# An antibody Fv against a YdgH/BhsA/McbA-like domain-containing protein

The target is a YdgH/BhsA/McbA-like domain-containing protein: MAMRRFTPLLLALLLGGCSVLQGTPEAPPPKTDRPQEIQKNQTEGLQKIGTVSTMIYGSPMDVEADIKAKVTAAKADYYVIVMIDDTMVPGQWYSQAIMYRKP

The starting Fv, numbered sequentially along each chain, is: VH: QVQLVESGGGVVRPGRSLRLSCAASGFGARLSLANWVRQAPGKGLEWVAYIYSYRGQKYYRDSVKGRFTISRDDSKNTLYLQMNSLRTEDTAVYYCAREDPIFTPSGDIVRKMLVWGLGTTVTVSS VL: DIVMTQSPLSLSVTPGEPASISCRSSQSLVFNDGSSDLDWYLQKPGHSPQLLIYLASNRASGVPDRFSGSGSGTEYTLKISRVEAEDVGVYYCMQDYDWHYTFGQGTKLEIK

The predicted pose of the binder on its target:
């Protein structure tokens, strides 16, 4: 019998995260004891519980670390990082995350 | 002050393609989170797609998914909408809209479509 | 997608009189903190849309205080306490609660 099977994981790896998968509803990953970063298409059925934001001088990585620390302190189940940029004040980086809880 | 200028609209037959551009200019002219919103003649507003810079995430209304592609060129501060397999129901004025931060009265920050272009007209007819 | 339904779709108002526009969503737009992802836009004739009200009740910068928004859950209202000639246009509610944004059908306001 010819081999005609491969796992969904192998198919996903071969497709390389195709853009057709982005923007299609997906379940979030299983809950853990730490907040997990997800994308907007994984938020169906989750309760939006609030936002956190930060604005600091430094690098984009400093801002990302700060926003992740705030999300962790708030003990959200999941979060979506909306942006990291300096459009308000050049050199002063801004980020925002939307926090979610699994009902 | 940021200005958004759309271009690339025109008259085409069904099944053809068009590429819309939205050039941002002025102080703070980044397109970190930007939208295409369309309006068919005599009709209401309809969200089409948005893109934001973090992780290159793109989202589309269902009726255009697979036919339209939103993209961005940060070096030119320009947003694009590649429209393939155009249909007569795609006929509309297409607006570019940037989401900007707003400080709420409670001191939080939210993002809303504050900066809009003037639109570019796409007509799909036989 | 979340369906947004406006009422009325057309409104004719005598200058100086109040106006009220309703918006209903097919599901709740409310967060844990009590705020709602419901915005109001005005499109004046020949112009691009402009934000009037965000998070159900907050006026955008430069919006006159005769505009007010209220509501929670699935029902929202935009009120104009005294309509002026410059208020003519089409009013849209919009939700960005979900990852697909949706607008209401629009309410055309005219001066009688």
């Amino acid at each position: 019998m010819a081999m005609r099977r491969f796992t969904p994981l192998l198919l996903a790896l071969l497709l390389g995260g195709c853009s057709v998968l982005q923007g299609t509803p997906e379940a979030p990953p299983p809950k853990t004891d730490r907040p997990q970063e997800i994308q907007k298409n994984q938020t169906e059925g989750l309760q939006k519980i609030g936002t956190v934001s930060t604005m600091i001088y430094g690098s984009p990585m400093d801002v990302e670390a700060d926003i992740k620390a705030k999300v962790t302190a708030a003990k959200a189940d999941y979060y979506v990082i909306v942006m990291i940029d300096d459009t308000m004040v050049p050199g002063q980086w801004y980020s925002q995350a939307i926090m979610y809880r699994k009902p | 002050q940021v200005q958004l200028v759309e271009s690339g609209g025109g008259v085409v037959r069904p099944g053809r393609s068009l590429r819309l551009s939205c050039a941002a200019s002025g102080f703070g002219a980044r397109l970190s989170l930007a939208n295409w919103v369309r309006q068919a003649p005599g009709k209401g507003l309809e969200w089409v797609a948005y893109i934001y810079s973090y992780r290159g995430q793109k989202y589309y209304r269902d009726s255009v998914k697979g036919r339209f592609t939103i993209s961005r060129d940060d070096s030119k501060n320009t947003l694009y909408l590649q429209m393939n397999s155009l249909r007569t129901e795609d006929t509309a004025v297409y607006y570019c809209a940037r989401e900007d931060p707003i400080f709420t009265p409670s001191g939080d920050i939210v993002r809303k479509m504050l900066v809009w272009g003037l639109g570019t007209t796409v007509t799909v007819s036989s | 997608d979340i369906v947004m339904t406006q009422s009325p779709l057309s409104l004719s108002v005598t200058p100086g009189e109040p106006a009220s526009i309703s918006c209903r969503s097919s599901q709740s737009l409310v967060f844990n903190d009590g705020s709602s992802d419901l915005d109001w836009y005005l499109q004046k004739p020949g112009h691009s849309p402009q934000l009037l009200i965000y998070l159900a009740s907050n006026r955008a910068s430069g919006v006159p205080d005769r505009f007010s928004g209220s509501g929670s859950g699935t029902e929202y209202t935009l009120k104009i306490s005294r309509v002026e000639a410059e208020d003519v246009g089409v009013y849209y509610c919009m939700q960005d609660y979900d990852w697909h944004y949706t607008f209401g059908q629009g309410t055309k306001l005219e001066i009688k």

All structures and outcomes here are computed predictions, with no binding measurements behind them.

## The VH loops near target Thr87 and Met88

The first design carries VH Pro101Thr, replacing a CDR-H3 proline that rests against target Met88 and Tyr94. Predicted affinity is lower, so the starting Fv remains the template, the best design so far and the basis for the next. The variant has no reliable placement on the target. Threonine's hydroxyl and branched shape may be a poor match for these largely nonpolar neighbors.

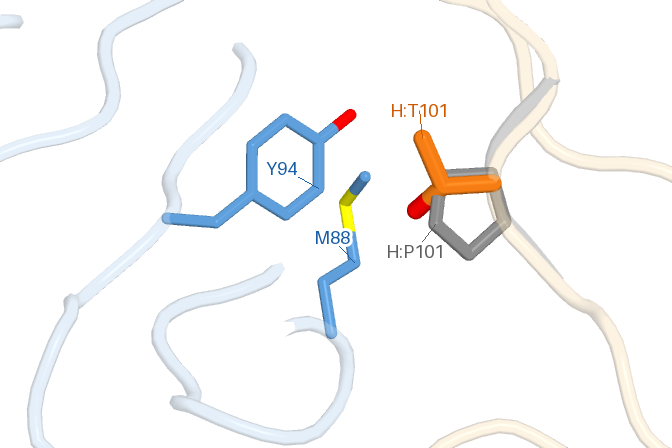
VH Pro101Thr is shown with the old side chain in gray, the new one in orange, and target Met88 and Tyr94 in blue. Dashes in these pictures mark polar contacts in a single prediction; the discussion ignores those that don't recur across predictions.

In CDR-H1, VH Phe27Trp and VH Arg30Tyr arrive together. The phenylalanine has no consistent target contact, while the arginine lies against target Thr87. The pair comes out behind in the prediction and is dropped. Its bound arrangement is uncertain. Losing a positive charge near target Asp85 and Asp86 could matter, as could the tryptophan's bulk, but the two effects cannot be separated.

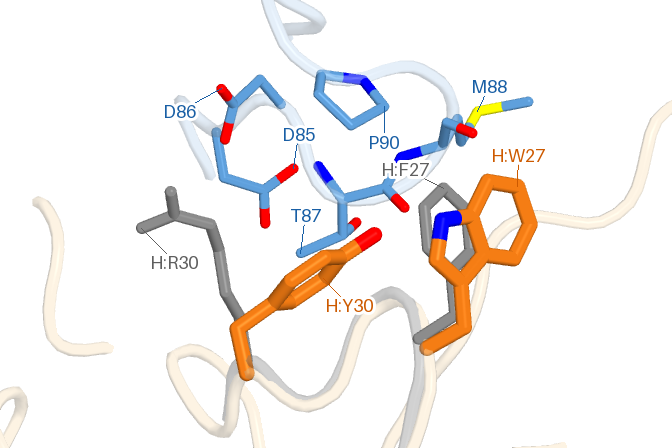
VH Phe27Trp and VH Arg30Tyr appear with target Asp85, Asp86, Thr87, Met88 and Pro90.

## CDR-L3 and CDR-H3

VL Trp99Thr replaces an indole that touches target Gly23, Thr24, Pro25, Lys40 and Asn41 and hydrogen bonds to Glu44. This design is a poorer predicted binder, and the tryptophan stays. No dependable complex emerges, probably because threonine is too small to bridge these separate stretches of the target.

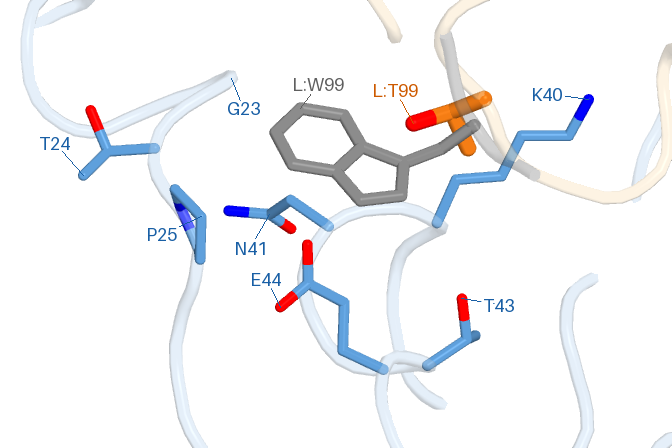
VL Trp99Thr is drawn among target Gly23, Thr24, Pro25, Lys40, Asn41 and Glu44.

VH Phe103Pro changes a CDR-H3 residue whose ring leans on target Met88. The modelled interface deteriorates, leaving the template as it is. The new contacts cannot be read with confidence, but proline restricts the backbone and removes its amide hydrogen, so it may distort the loop.

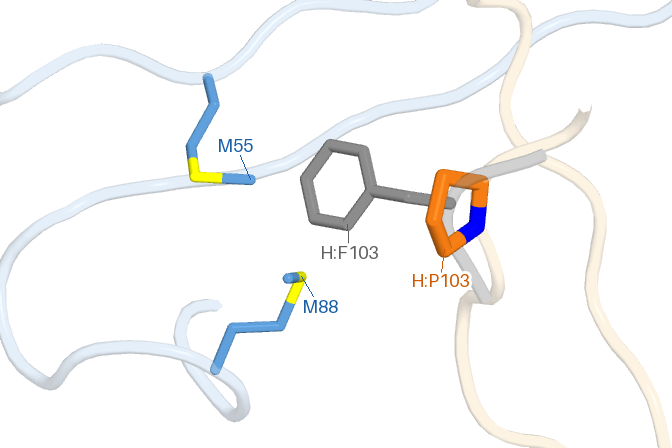
VH Phe103Pro is shown beside target Met55 and Met88.

VH Phe103Lys exchanges the same ring, next to target Met88, for a flexible, charged chain. Predicted affinity is again lower than the template's, and phenylalanine is retained. The binding geometry is unresolved. One plausible cost is placing a charge beside target Met55 and Met88, which offer nothing to balance it.

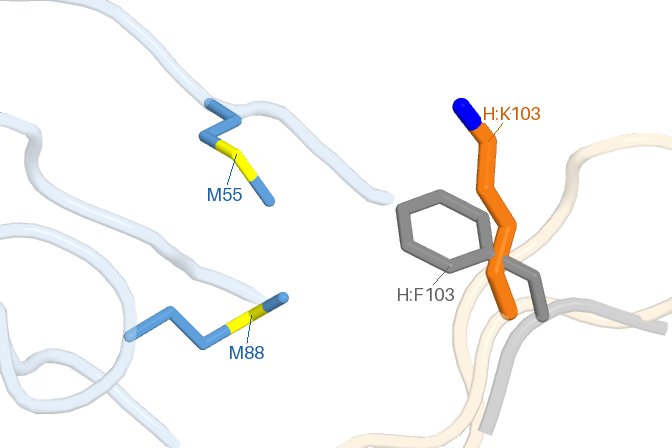
VH Phe103Lys is shown with target Met55 and Met88.

VL Asp96Thr alters a CDR-L3 aspartate that only grazes target Lys48. The design comes out behind in the prediction and is set aside. It has no trustworthy bound structure, and so faint an original contact does little to explain the loss. The aspartate might shape the loop or attract the lysine from a distance.

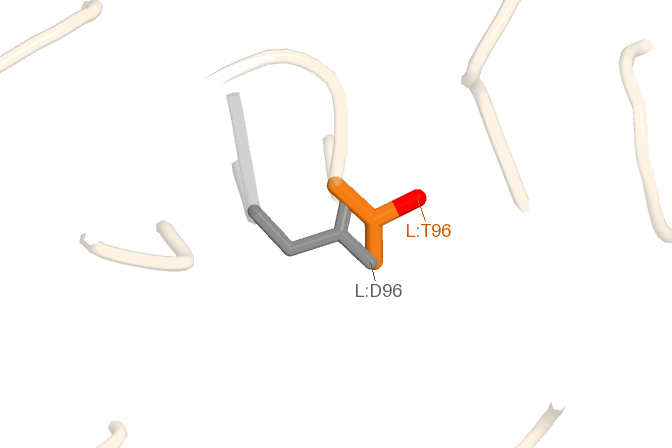
The close-up shows VL Asp96Thr, with no target residue near enough to draw.

## Around the target strand from Ile81 to Asp85

The next design combines VH Tyr52Phe in CDR-H2 with VH Arg111Ile in CDR-H3. The tyrosine sits against target Val82 and the arginine against target Met83. Predicted affinity is higher, and this design becomes the template.

VH Phe52 now covers target Ile81, Val82 and Met83, while VH Ile111 meets target Val82, Met83 and Gln96. VH Leu33 also settles against target Met83. Removing a hydroxyl and a charge likely makes this hydrophobic strand easier to bury, since polar groups pay a price for leaving water. Neither replacement is tested alone, so the credit belongs to the pair.

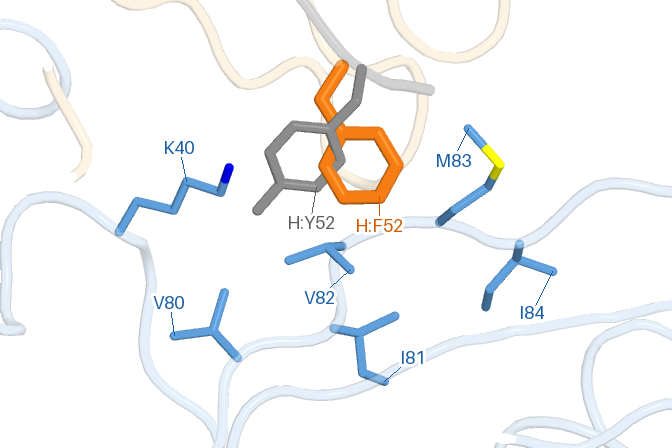
VH Tyr52Phe is drawn with target Lys40 and the stretch from Val80 to Ile84.

VH Phe103Met replaces a ring that, in this template, touches both target Met55 and Met88. Predicted affinity is about the same, and the template is kept. The methionine makes no lasting target contact, which suggests that the ring's packing is dispensable here. The earlier proline and lysine may therefore have suffered from their own rigidity and charge, although they were tried on a different template.

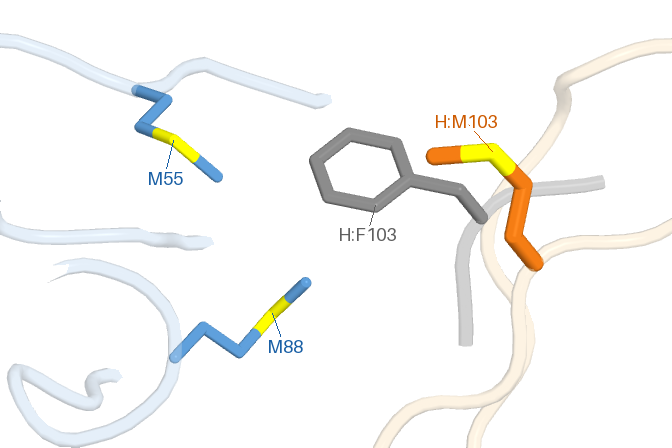
VH Phe103Met appears alongside target Met55 and Met88.

VH Tyr54Gly removes a CDR-H2 side chain that lies against target Glu37, Ile81 and Ile84 and hydrogen bonds to that glutamate. The result is a poorer predicted binder, so tyrosine stays. The variant cannot be placed with any certainty. Glycine supplies neither the nonpolar surface nor the hydroxyl, and it may also loosen the loop.

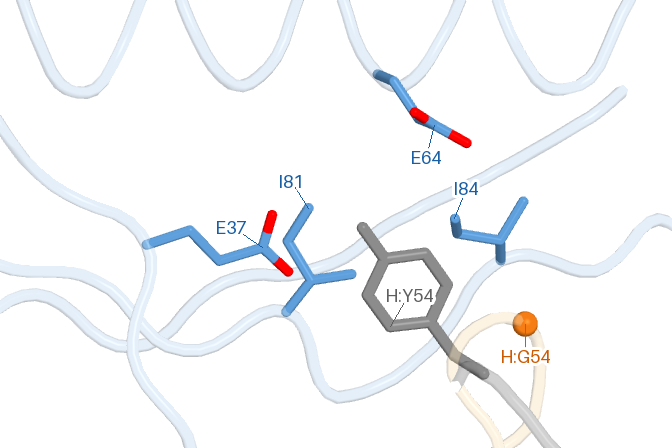
VH Tyr54Gly is shown with target Glu37, Glu64, Ile81 and Ile84.

VH Gly28Phe adds a ring where CDR-H1 just brushes target Thr87. The design comes out level in the prediction and is not carried forward. The phenylalanine does rest on Thr87, but contact with a small, polar loop residue probably buries too little nonpolar surface to matter.

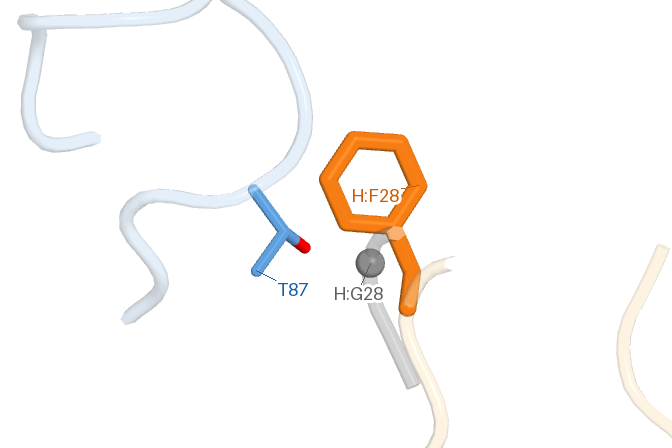
VH Gly28Phe is drawn next to target Thr87.

## CDR-H2 and CDR-H3 against the target's loops

VH Tyr59Thr shortens a residue that contacts target Lys40 and Asn41 and hydrogen bonds to the Lys40 backbone. Predicted affinity is essentially unchanged, and the template stands.

Threonine still touches target Lys40, and VH Gln57 picks up a bond to that residue's backbone. VH Ser32 gains contact with target Met83, and VH Arg55 with target Gln39. In exchange, VH Tyr50 loses its packing against target Lys40, VH Ile111 leaves target Val82, and VH Lys65 loses its bond to the target Gly23 backbone. These shifts appear to cancel.

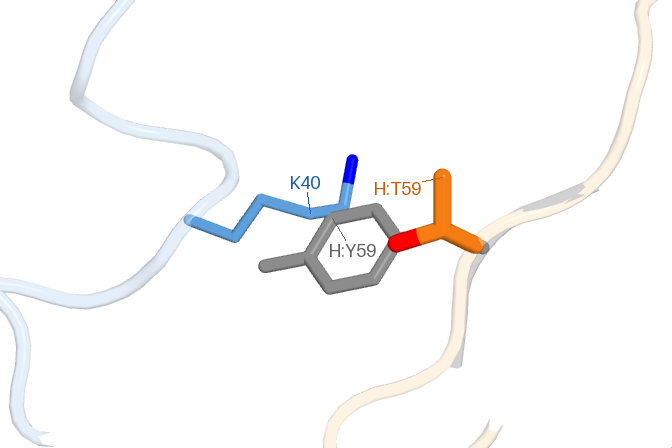
VH Tyr59Thr is shown beside target Lys40.

VH Gln57Thr changes a nearby glutamine that lies along target Gln39. The design is a comparable predicted binder and is not adopted. Threonine hydrogen bonds to Gln39, VH Arg55 forms a salt bridge with target Glu64, and VH Phe52 reaches target Ile84. Meanwhile VH Tyr54 trades target Glu37 for Pro60, and VH Tyr50 no longer rests against target Lys40. This looks like another even exchange.

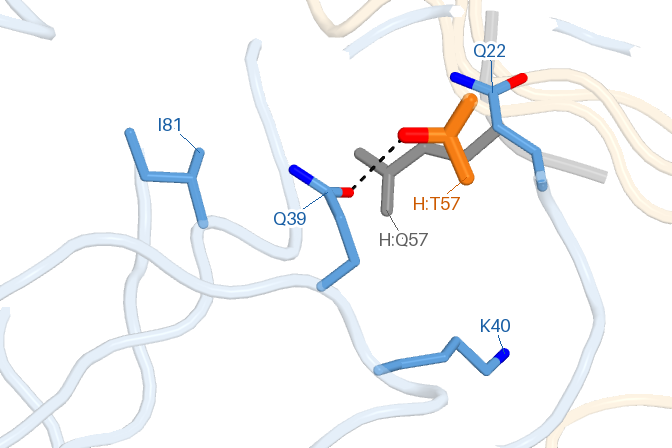
VH Gln57Thr appears with target Gln22, Gln39, Lys40 and Ile81.

VH Pro101Met revisits the CDR-H3 proline, which now touches target Met83, Met88 and Tyr94. Predicted affinity holds roughly steady, and proline remains in the template. Methionine keeps the contacts with Met88 and Tyr94. Taken with the earlier threonine, this suggests that nonpolar character matters more here than the proline ring itself.

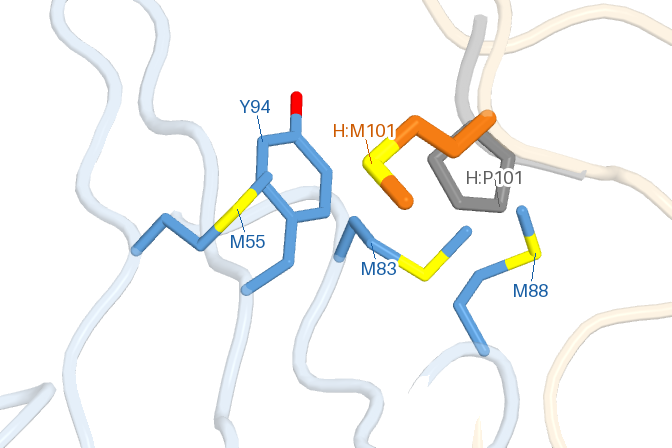
VH Pro101Met is drawn among target Met55, Met83, Met88 and Tyr94.

VH Gln57Glu turns the amide beside target Gln39 into a carboxylate of similar size. The modelled interface improves, and the replacement joins the template. Glutamate keeps the Gln39 contact and hydrogen bonds to the target Lys40 backbone. VH Arg55 gains a salt bridge to target Glu64, while VH Tyr54 lets go of target Glu37 and Ile81.

Both the salt bridge and a backbone bond from this position have appeared separately in designs with no predicted gain, so neither clearly explains the result. The negative charge near target Lys40 may contribute.

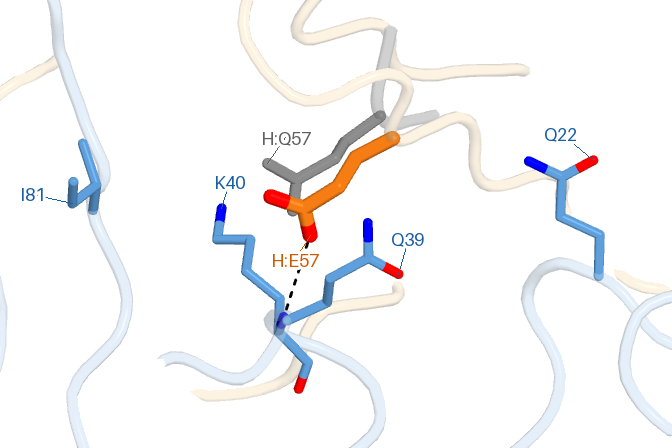
VH Gln57Glu is shown with target Gln22, Gln39, Lys40 and Ile81.

## CDR-L3 near target Lys48 and CDR-H2 near target Glu64

VL Asp98Ser puts a small, neutral side chain in place of an aspartate with no persistent target contact. Predicted affinity is much higher, and this design becomes the template.

The serine itself only skims target Lys48, so its own contacts do not explain the gain. Elsewhere, VH Tyr54 hydrogen bonds to target Glu64, the VH Ile109 backbone bonds to target Ser53, and VL Phe31 meets target Ile49. VH Pro101 parts from target Met83, and VH Ile109 from target Tyr94. Removing the charge may let the whole Fv seat differently.

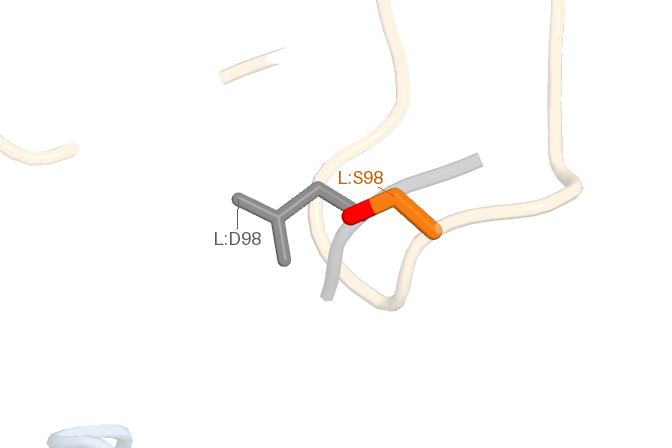
The close-up shows VL Asp98Ser, with no target residue within drawing range.

VH Tyr54Ser keeps a hydroxyl but removes the ring of a tyrosine that now lies against target Pro60 and Ile84 and bonds to Glu64. The design comes out far behind in the prediction, and the template is unchanged.

Serine bonds to the target Ile81 backbone and touches Met83 and Ile84. New contacts also join VH Arg30 to target Thr87, VH Phe52 to target Lys40, and VH Pro101 to target Met83. However, VH Phe52 loses target Ile81 and Met83, and VH Leu33 also loses Met83. Together with the glycine result, this suggests that tyrosine's bulk and reach help hold the neighboring hydrophobic patch in place.

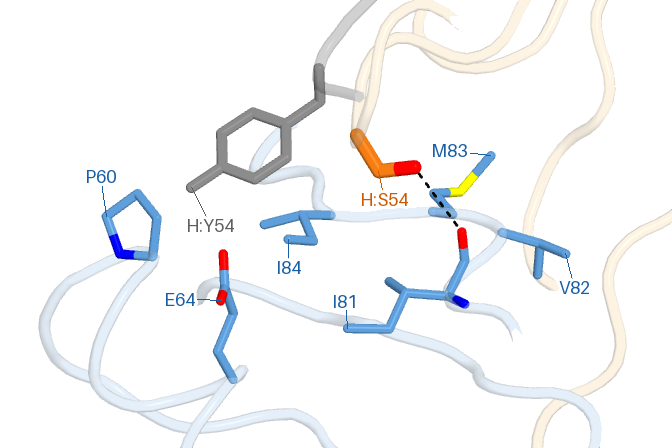
VH Tyr54Ser is drawn with target Pro60, Glu64 and the stretch from Ile81 to Ile84.

## The whole interface

The best design overall carries VH Tyr52Phe, VH Gln57Glu, VH Arg111Ile and VL Asp98Ser. It is a far better predicted binder than the starting Fv, and its interface is modelled with confidence.

Its sequence is: VH: QVQLVESGGGVVRPGRSLRLSCAASGFGARLSLANWVRQAPGKGLEWVAYIFSYRGEKYYRDSVKGRFTISRDDSKNTLYLQMNSLRTEDTAVYYCAREDPIFTPSGDIVIKMLVWGLGTTVTVSS VL: DIVMTQSPLSLSVTPGEPASISCRSSQSLVFNDGSSDLDWYLQKPGHSPQLLIYLASNRASGVPDRFSGSGSGTEYTLKISRVEAEDVGVYYCMQDYSWHYTFGQGTKLEIK

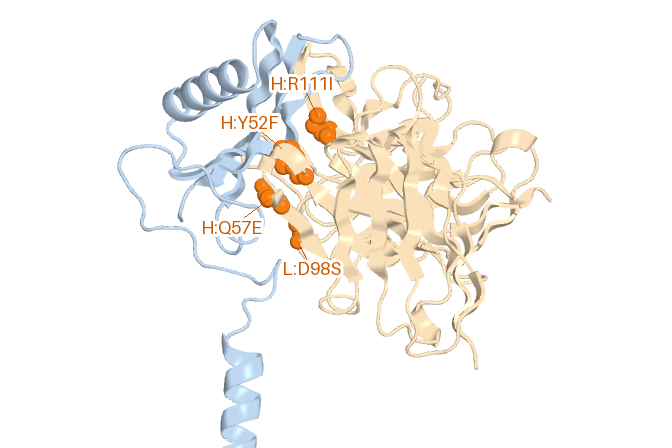
The final complex shows the target in pale blue and the binder in pale orange, with side chains that differ from the start as orange spheres.

The predictions favor a hydrophobic center over target Ile81, Val82 and Met83, supplied by VH Phe52 and VH Ile111 together with VH Leu33. They also favor large aromatics that can hydrogen bond: VH Tyr54 toward target Glu64, and VL Trp99 toward target Glu44. VH position 101 suits a nonpolar residue, either proline or methionine, against target Met88 and Tyr94.

Charge preferences are local. The predictions favor glutamate at VH 57 and serine over aspartate at VL 98, yet aspartate over threonine at VL 96. Nearby, target Lys48 is held by VL Phe31, VL Tyr97 and a salt bridge from VL Asp37, none of which is varied here.

Phenylalanine at VH 28, threonine at VH 59 and methionine at VH 103 are tolerated without predicted benefit. The predictions argue against small residues at VH 54 or VL 99, threonine at VH 101, proline or lysine at VH 103, and the pairing of VH Trp27 with VH Tyr30.